Designing a minibinder against a GIY-YIG nuclease family protein

Our target is a GIY-YIG nuclease family protein from Gammaproteobacteria, or possibly one domain of it: MRERMPAVYLMASKRHGTLYVGVTSDLVQRVWQHRTDAAEGFTRKHRVHQLVWYEQATTMESAILREKQLKKWERAWKIEMIERENPAWRDLWPEISGDSSG

We start from this 93-residue minibinder: QSNLSAEEGLQILVDAKDIDDDFSDDSIADILIYYASPNNEKLIVKAIERMSKSQRKRVFKKLKQYYALNPNEKYSPEYRLLYRLFKEAIKNQ

Let us walk across the site. The target presents strand residues Y20 to T24 beside a greasy patch formed by V23 and the helical M60 and I64. Charges surround it, including R30, E61, E67, K68, K71 and K72. The binder lays I12, F23, I31, Y34 and Y35 on and around that patch. Its stretch from D22 to D30, a loop leading into the second helix, supplies polar contacts, while its fourth helix reaches the target's Q29, Q33 and E40.

Every structure and every change in binding here is predicted by computation, and none has been measured. Each round mutates the best design so far, which we call the incumbent, and is judged against it. Mutated positions always belong to the binder.

Round 1. We change S to K at position 24 and N to Y at position 70, and computed binding goes down sharply. The binder's S24 sits in a loop, hydrogen-bonding to the target's Y20 and, through its backbone, to E67. Its N70 only grazes the target. The variant has no reliable docked structure, so we cannot inspect new contacts. A long, positive lysine may fit poorly in the serine's place, but either mutation could be responsible.

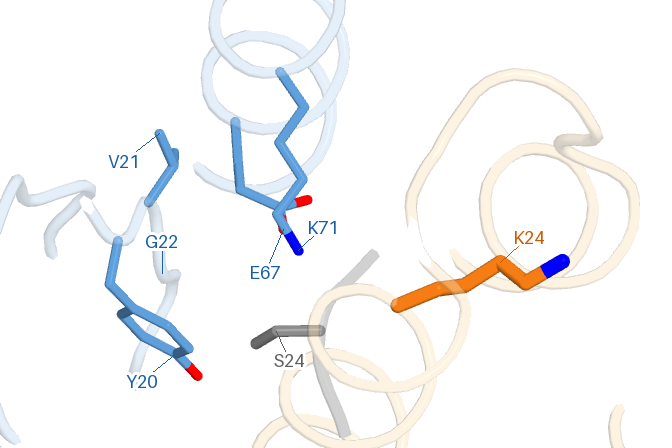
S to K at position 24 near the target's Y20, E67 and K71, with the old side chain gray, the new one orange and target residues blue. The close-ups each come from a single predicted structure, whose polar contacts are dashed; some don't hold up in repeat predictions, and the text doesn't count them.

Round 2. With K to N at position 61, in the fourth helix, computed binding holds about level. The lysine forms a salt bridge with the target's E40, whereas the shorter, neutral asparagine finds no lasting partner. That bridge seems to contribute little, as is common for charge pairs exposed to water. We keep the starting design.

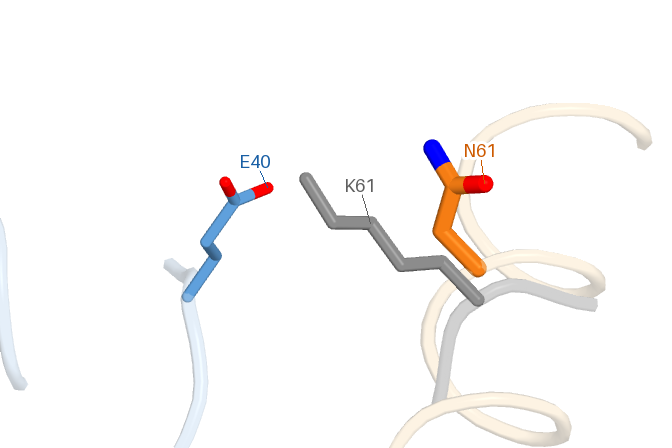
K to N at position 61, with the target's E40.

Round 3. D to A at position 22 sends computed binding far down. This loop aspartate rests against the target's K68 and pairs with K72. With alanine, the prediction no longer settles on a trustworthy complex. A reasonable inference is that this lysine-rich edge of the target favors a negative partner.

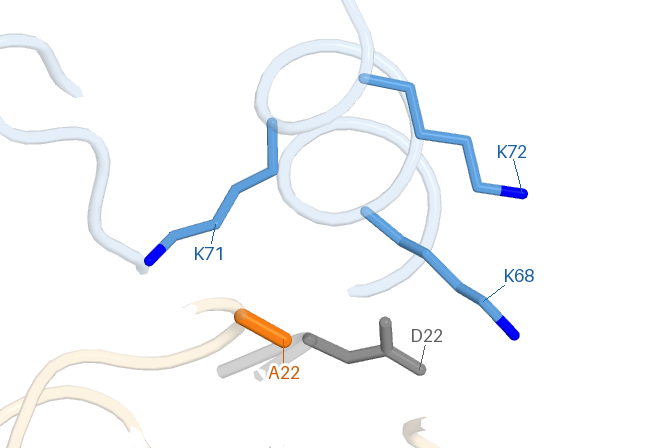
D to A at position 22, with the target's K68, K71 and K72.

Round 4. Next comes S to L at position 27, and computed binding goes down steeply. From the second helix, the serine hydrogen-bonds to the backbone of the target's V23 and to E67. Leucine has no hydroxyl to offer and needs much more room, which may be why no convincing placement emerges for the variant.

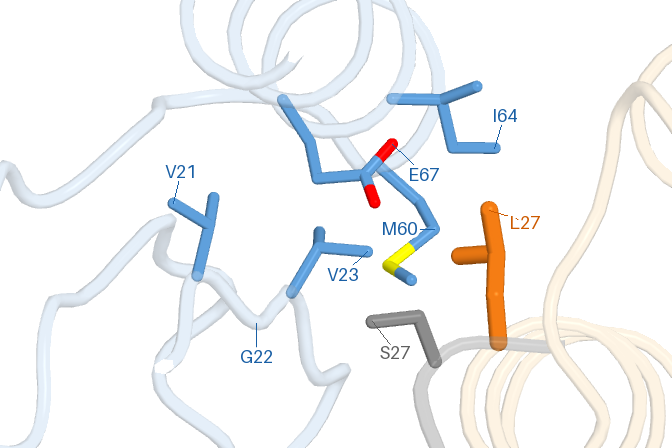
S to L at position 27, with the target's V23, I64 and E67.

Round 5. We try S to Y at position 24 alone, and computed binding goes down by a wide margin. Once more the docking is too uncertain to read. Tyrosine keeps a hydroxyl, but carries it at the far end of a ring, poorly placed to reproduce the serine's bond to the target's Y20. Together with round 1, this suggests the position needs something small.

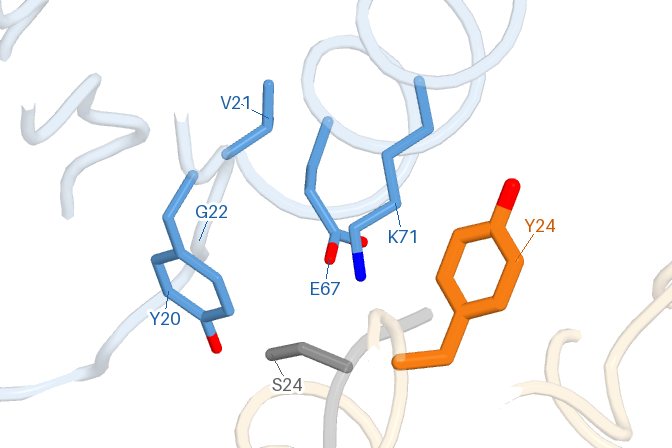
S to Y at position 24, with the target's Y20, E67 and K71.

Round 6. On changing E to R at position 8, computed binding goes up. In the first helix, the original glutamate lies against the target's E61, negative beside negative. Arginine keeps that contact and reverses the charge, so relief of repulsion is the likely explanation. Elsewhere, the binder's Y34 gains contact with the target's P6, and its I31 loses contact with M60. This variant becomes the incumbent.

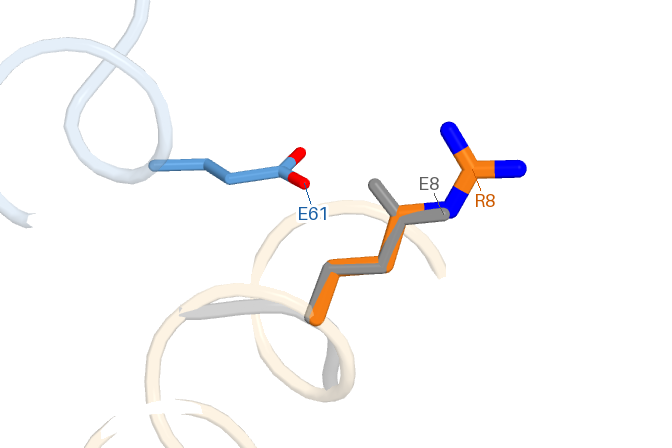
E to R at position 8, with the target's E61.

Round 7. Here we pair D to A at position 26 with I to Y at position 31. Computed binding goes down heavily. The aspartate hydrogen-bonds to the target's Y20 and forms a salt bridge with R30, while alanine hardly reaches either. The isoleucine nestles against the target's V23 and I64, while the larger tyrosine leaves V23 and lies on M60, E61 and I64. Lost polar bonds and disturbed packing are both plausible causes, and we cannot separate them.

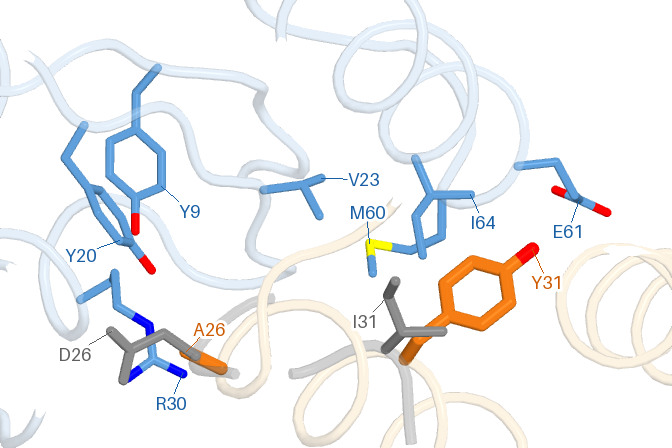
I to Y at position 31 and D to A at position 26, with the target's Y20, V23, R30, M60, E61 and I64.

Round 8. We make A to V at position 47 and K to P at position 53, and computed binding goes up. These positions, in the third and fourth helices, have no steady contact with the target before or after. Elsewhere, the binder's L13 now meets the target's I64, and its D21 gains a backbone hydrogen bond to K71. A subtle adjustment of the binder's fold is possible, but direct contacts do not explain the gain. Both mutations go forward in the new incumbent.

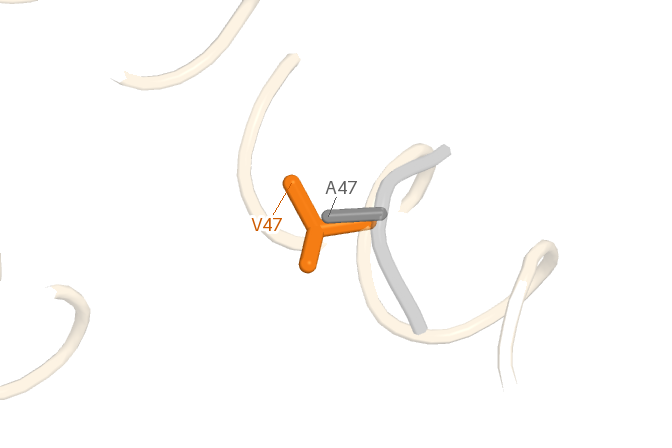
A to V at position 47, with no target residue close enough to be drawn.

Round 9. Computed binding goes down with S to I at position 5. The serine, in the first helix, has no persistent target partner, while isoleucine touches the target's T59. So we add a contact and still lose ground, for reasons the contacts do not reveal.

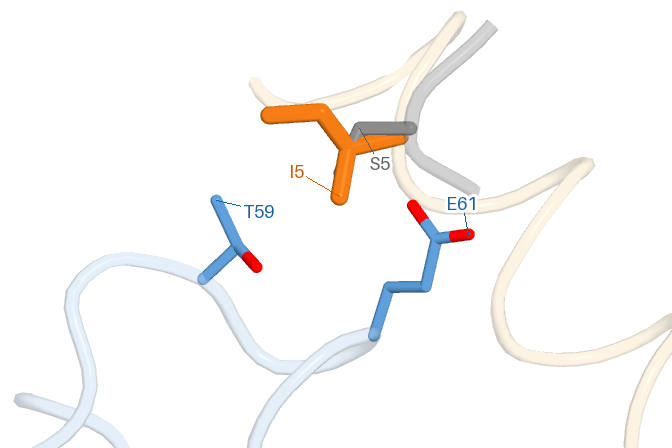
S to I at position 5, with the target's T59 and E61.

Round 10. We combine D to N at position 22 with Y to F at position 66, and computed binding goes down a long way. The contacts at those positions look unchanged: residue 22 still leans on the target's K68, and residue 66 on Q29. However, the binder loses hydrogen bonds from D21 to the target's K71 and from N70 to Q29. One mutation removes a charge and the other a hydroxyl. Round 3 makes us suspect the charge, although this round alone cannot decide.

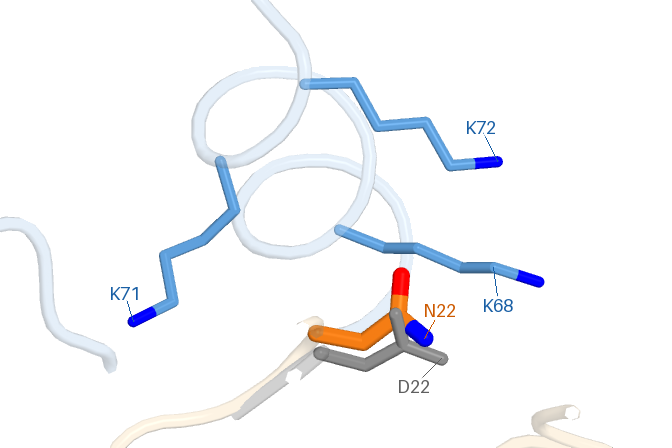
D to N at position 22, with the target's K68, K71 and K72.

Round 11. For S to E at position 27, computed binding goes down drastically. Glutamate touches the target's V23 and gains a salt bridge with K71, but gives up the serine's hydrogen bonds and puts a negative charge beside E67. Nearby, the binder's F23 also loses its contact with that glutamate. Since neutral leucine fares badly too, repulsion is probably only part of the story, with size and the missing hydroxyl the common thread.

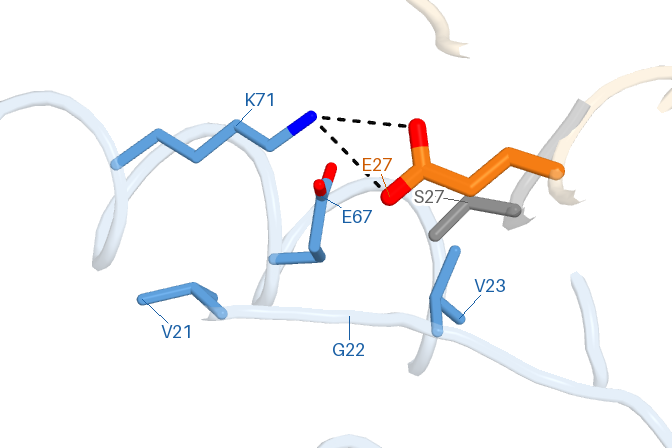
S to E at position 27, with the target's V23, E67 and K71.

Round 12. Now we take Y to R at position 35 and Q to F at position 65. Computed binding goes far down. Residue 35 trades packing on the target's M60 for a salt bridge with E61, and residue 65 extends its contact from the target's A39 to A38 as well. Meanwhile the binder's L13 loses the target's I64, and its S24 loses the hydrogen bond to Y20. The new contacts may come at the expense of the central fit, though we cannot assign that to either mutation.

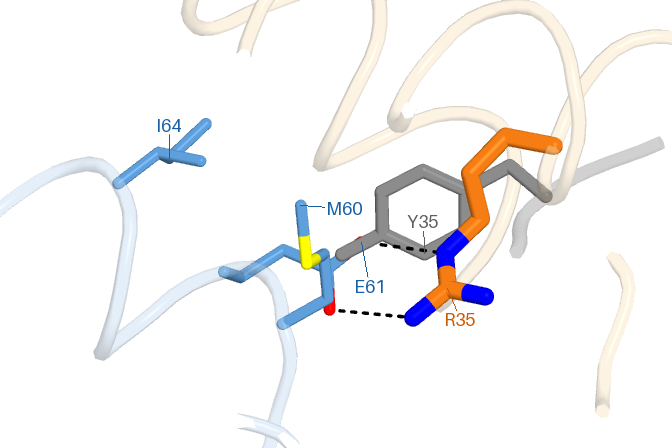
Y to R at position 35, with the target's M60, E61 and I64.

Round 13. With I to T at position 12 and S to R at position 27, computed binding goes down severely. No dependable complex is predicted. The isoleucine covers the target's I64 and L65, a job for which threonine is smaller and more polar. Arginine could in principle complement the target's E67, but it is far bulkier than serine. Crowding would fit the other results at position 27, though position 12 may share the blame.

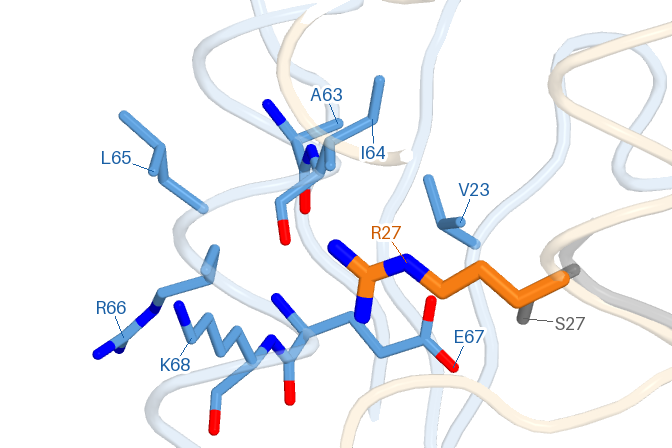
S to R at position 27, laid onto the earlier design's pose, with the target's V23, I64 and E67.

Round 14. We change K to E at position 62 and L to F at position 69, and computed binding is essentially unmoved. Residue 62 exchanges a hydrogen bond to the backbone of the target's E40 for a salt bridge with R30. Phenylalanine broadens the leucine's contact with the target's Q33 to include W32 and A38. The binder's S24 also shifts its hydrogen bond from the target's Y20 to the backbone of V21. These changes may cancel or simply matter little, and the incumbent stays.

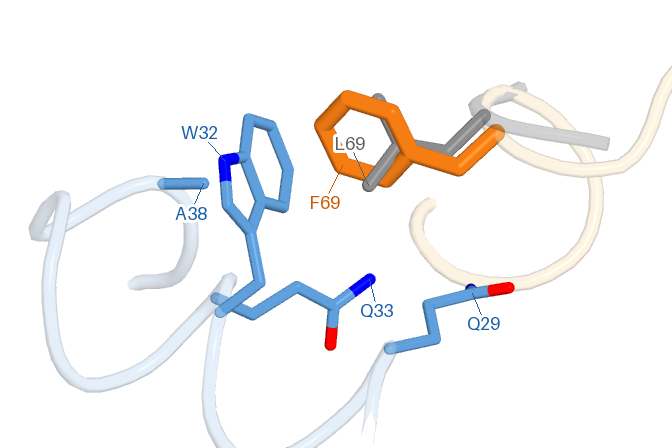
L to F at position 69, with the target's W32, Q33 and A38.

Round 15. Y to F at position 66, by itself, leaves computed binding about where it was. Either ring rests on the target's Q29, so the hydroxyl appears dispensable. Now think back to round 10, made on this same incumbent. Its large loss points to D to N at position 22. Asparagine has nearly the shape of aspartate, so the negative charge is probably what counts. We leave the incumbent as it is.

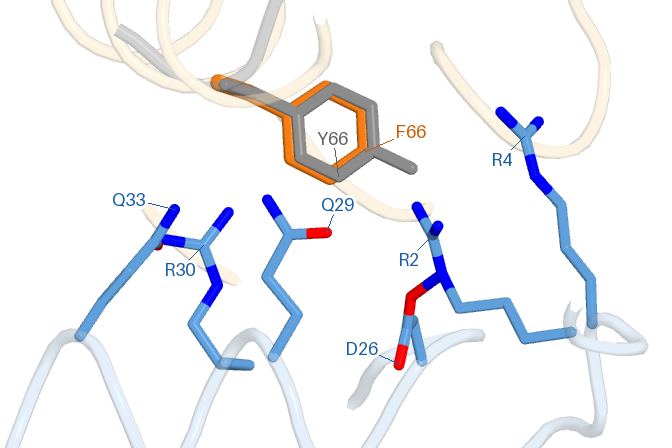
Y to F at position 66, with the target's R4, Q29 and Q33.

Round 16. We make K to S at position 62 and Q to V at position 65, and computed binding goes up. The lysine's hydrogen bond to the backbone of the target's E40 disappears, as does the glutamine's contact with A39. Serine only brushes the target's R30, and valine just skims Q33 and A38. Shorter side chains may let this helix settle more comfortably, but the contacts give no clear explanation, and the credit belongs to the pair. Both mutations are kept.

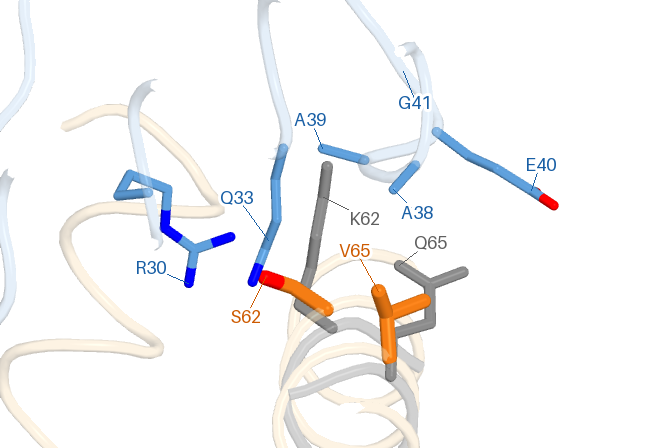
Q to V at position 65 and K to S at position 62, with the target's R30, Q33, A38, A39 and E40.

That gives us the best design overall: QSNLSAERGLQILVDAKDIDDDFSDDSIADILIYYASPNNEKLIVKVIERMSPSQRKRVFKSLKVYYALNPNEKYSPEYRLLYRLFKEAIKNQ

It carries E to R at position 8, A to V at 47, K to P at 53, K to S at 62 and Q to V at 65. Its computed binding is far above that of the start, and its interface is predicted with confidence. In this model, the binder's R8 forms a salt bridge with the target's E61.

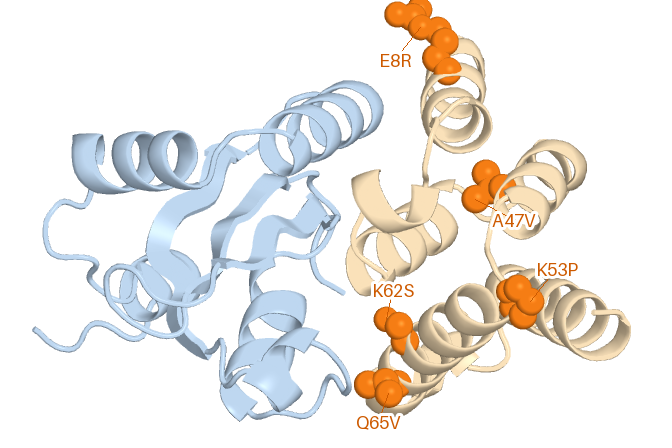
The whole final complex, with the target pale blue, the binder pale orange and side chains that differ from the start as orange spheres.

So what does this target want? The predictions favor small serines at binder positions 24 and 27, bonding to the target's Y20, V23 backbone and E67. Every larger replacement tried there comes with a large computed loss. They favor a negative side chain at binder position 22, facing the target's lysines, and arginine over glutamate at position 8, facing E61.

The best model also keeps the binder's D26 and D30 paired with the target's R30, and covers the patch around V23, M60 and I64 with the binder's I12, L13, F23, I31, Y34 and Y35. None of these is tested alone, so that support is less direct. The binder's fourth helix is more forgiving, and the predictions prefer the shorter pair at positions 62 and 65. Avoid crowding the serines, neutralizing position 22, or assuming that an added contact or salt bridge will raise computed binding.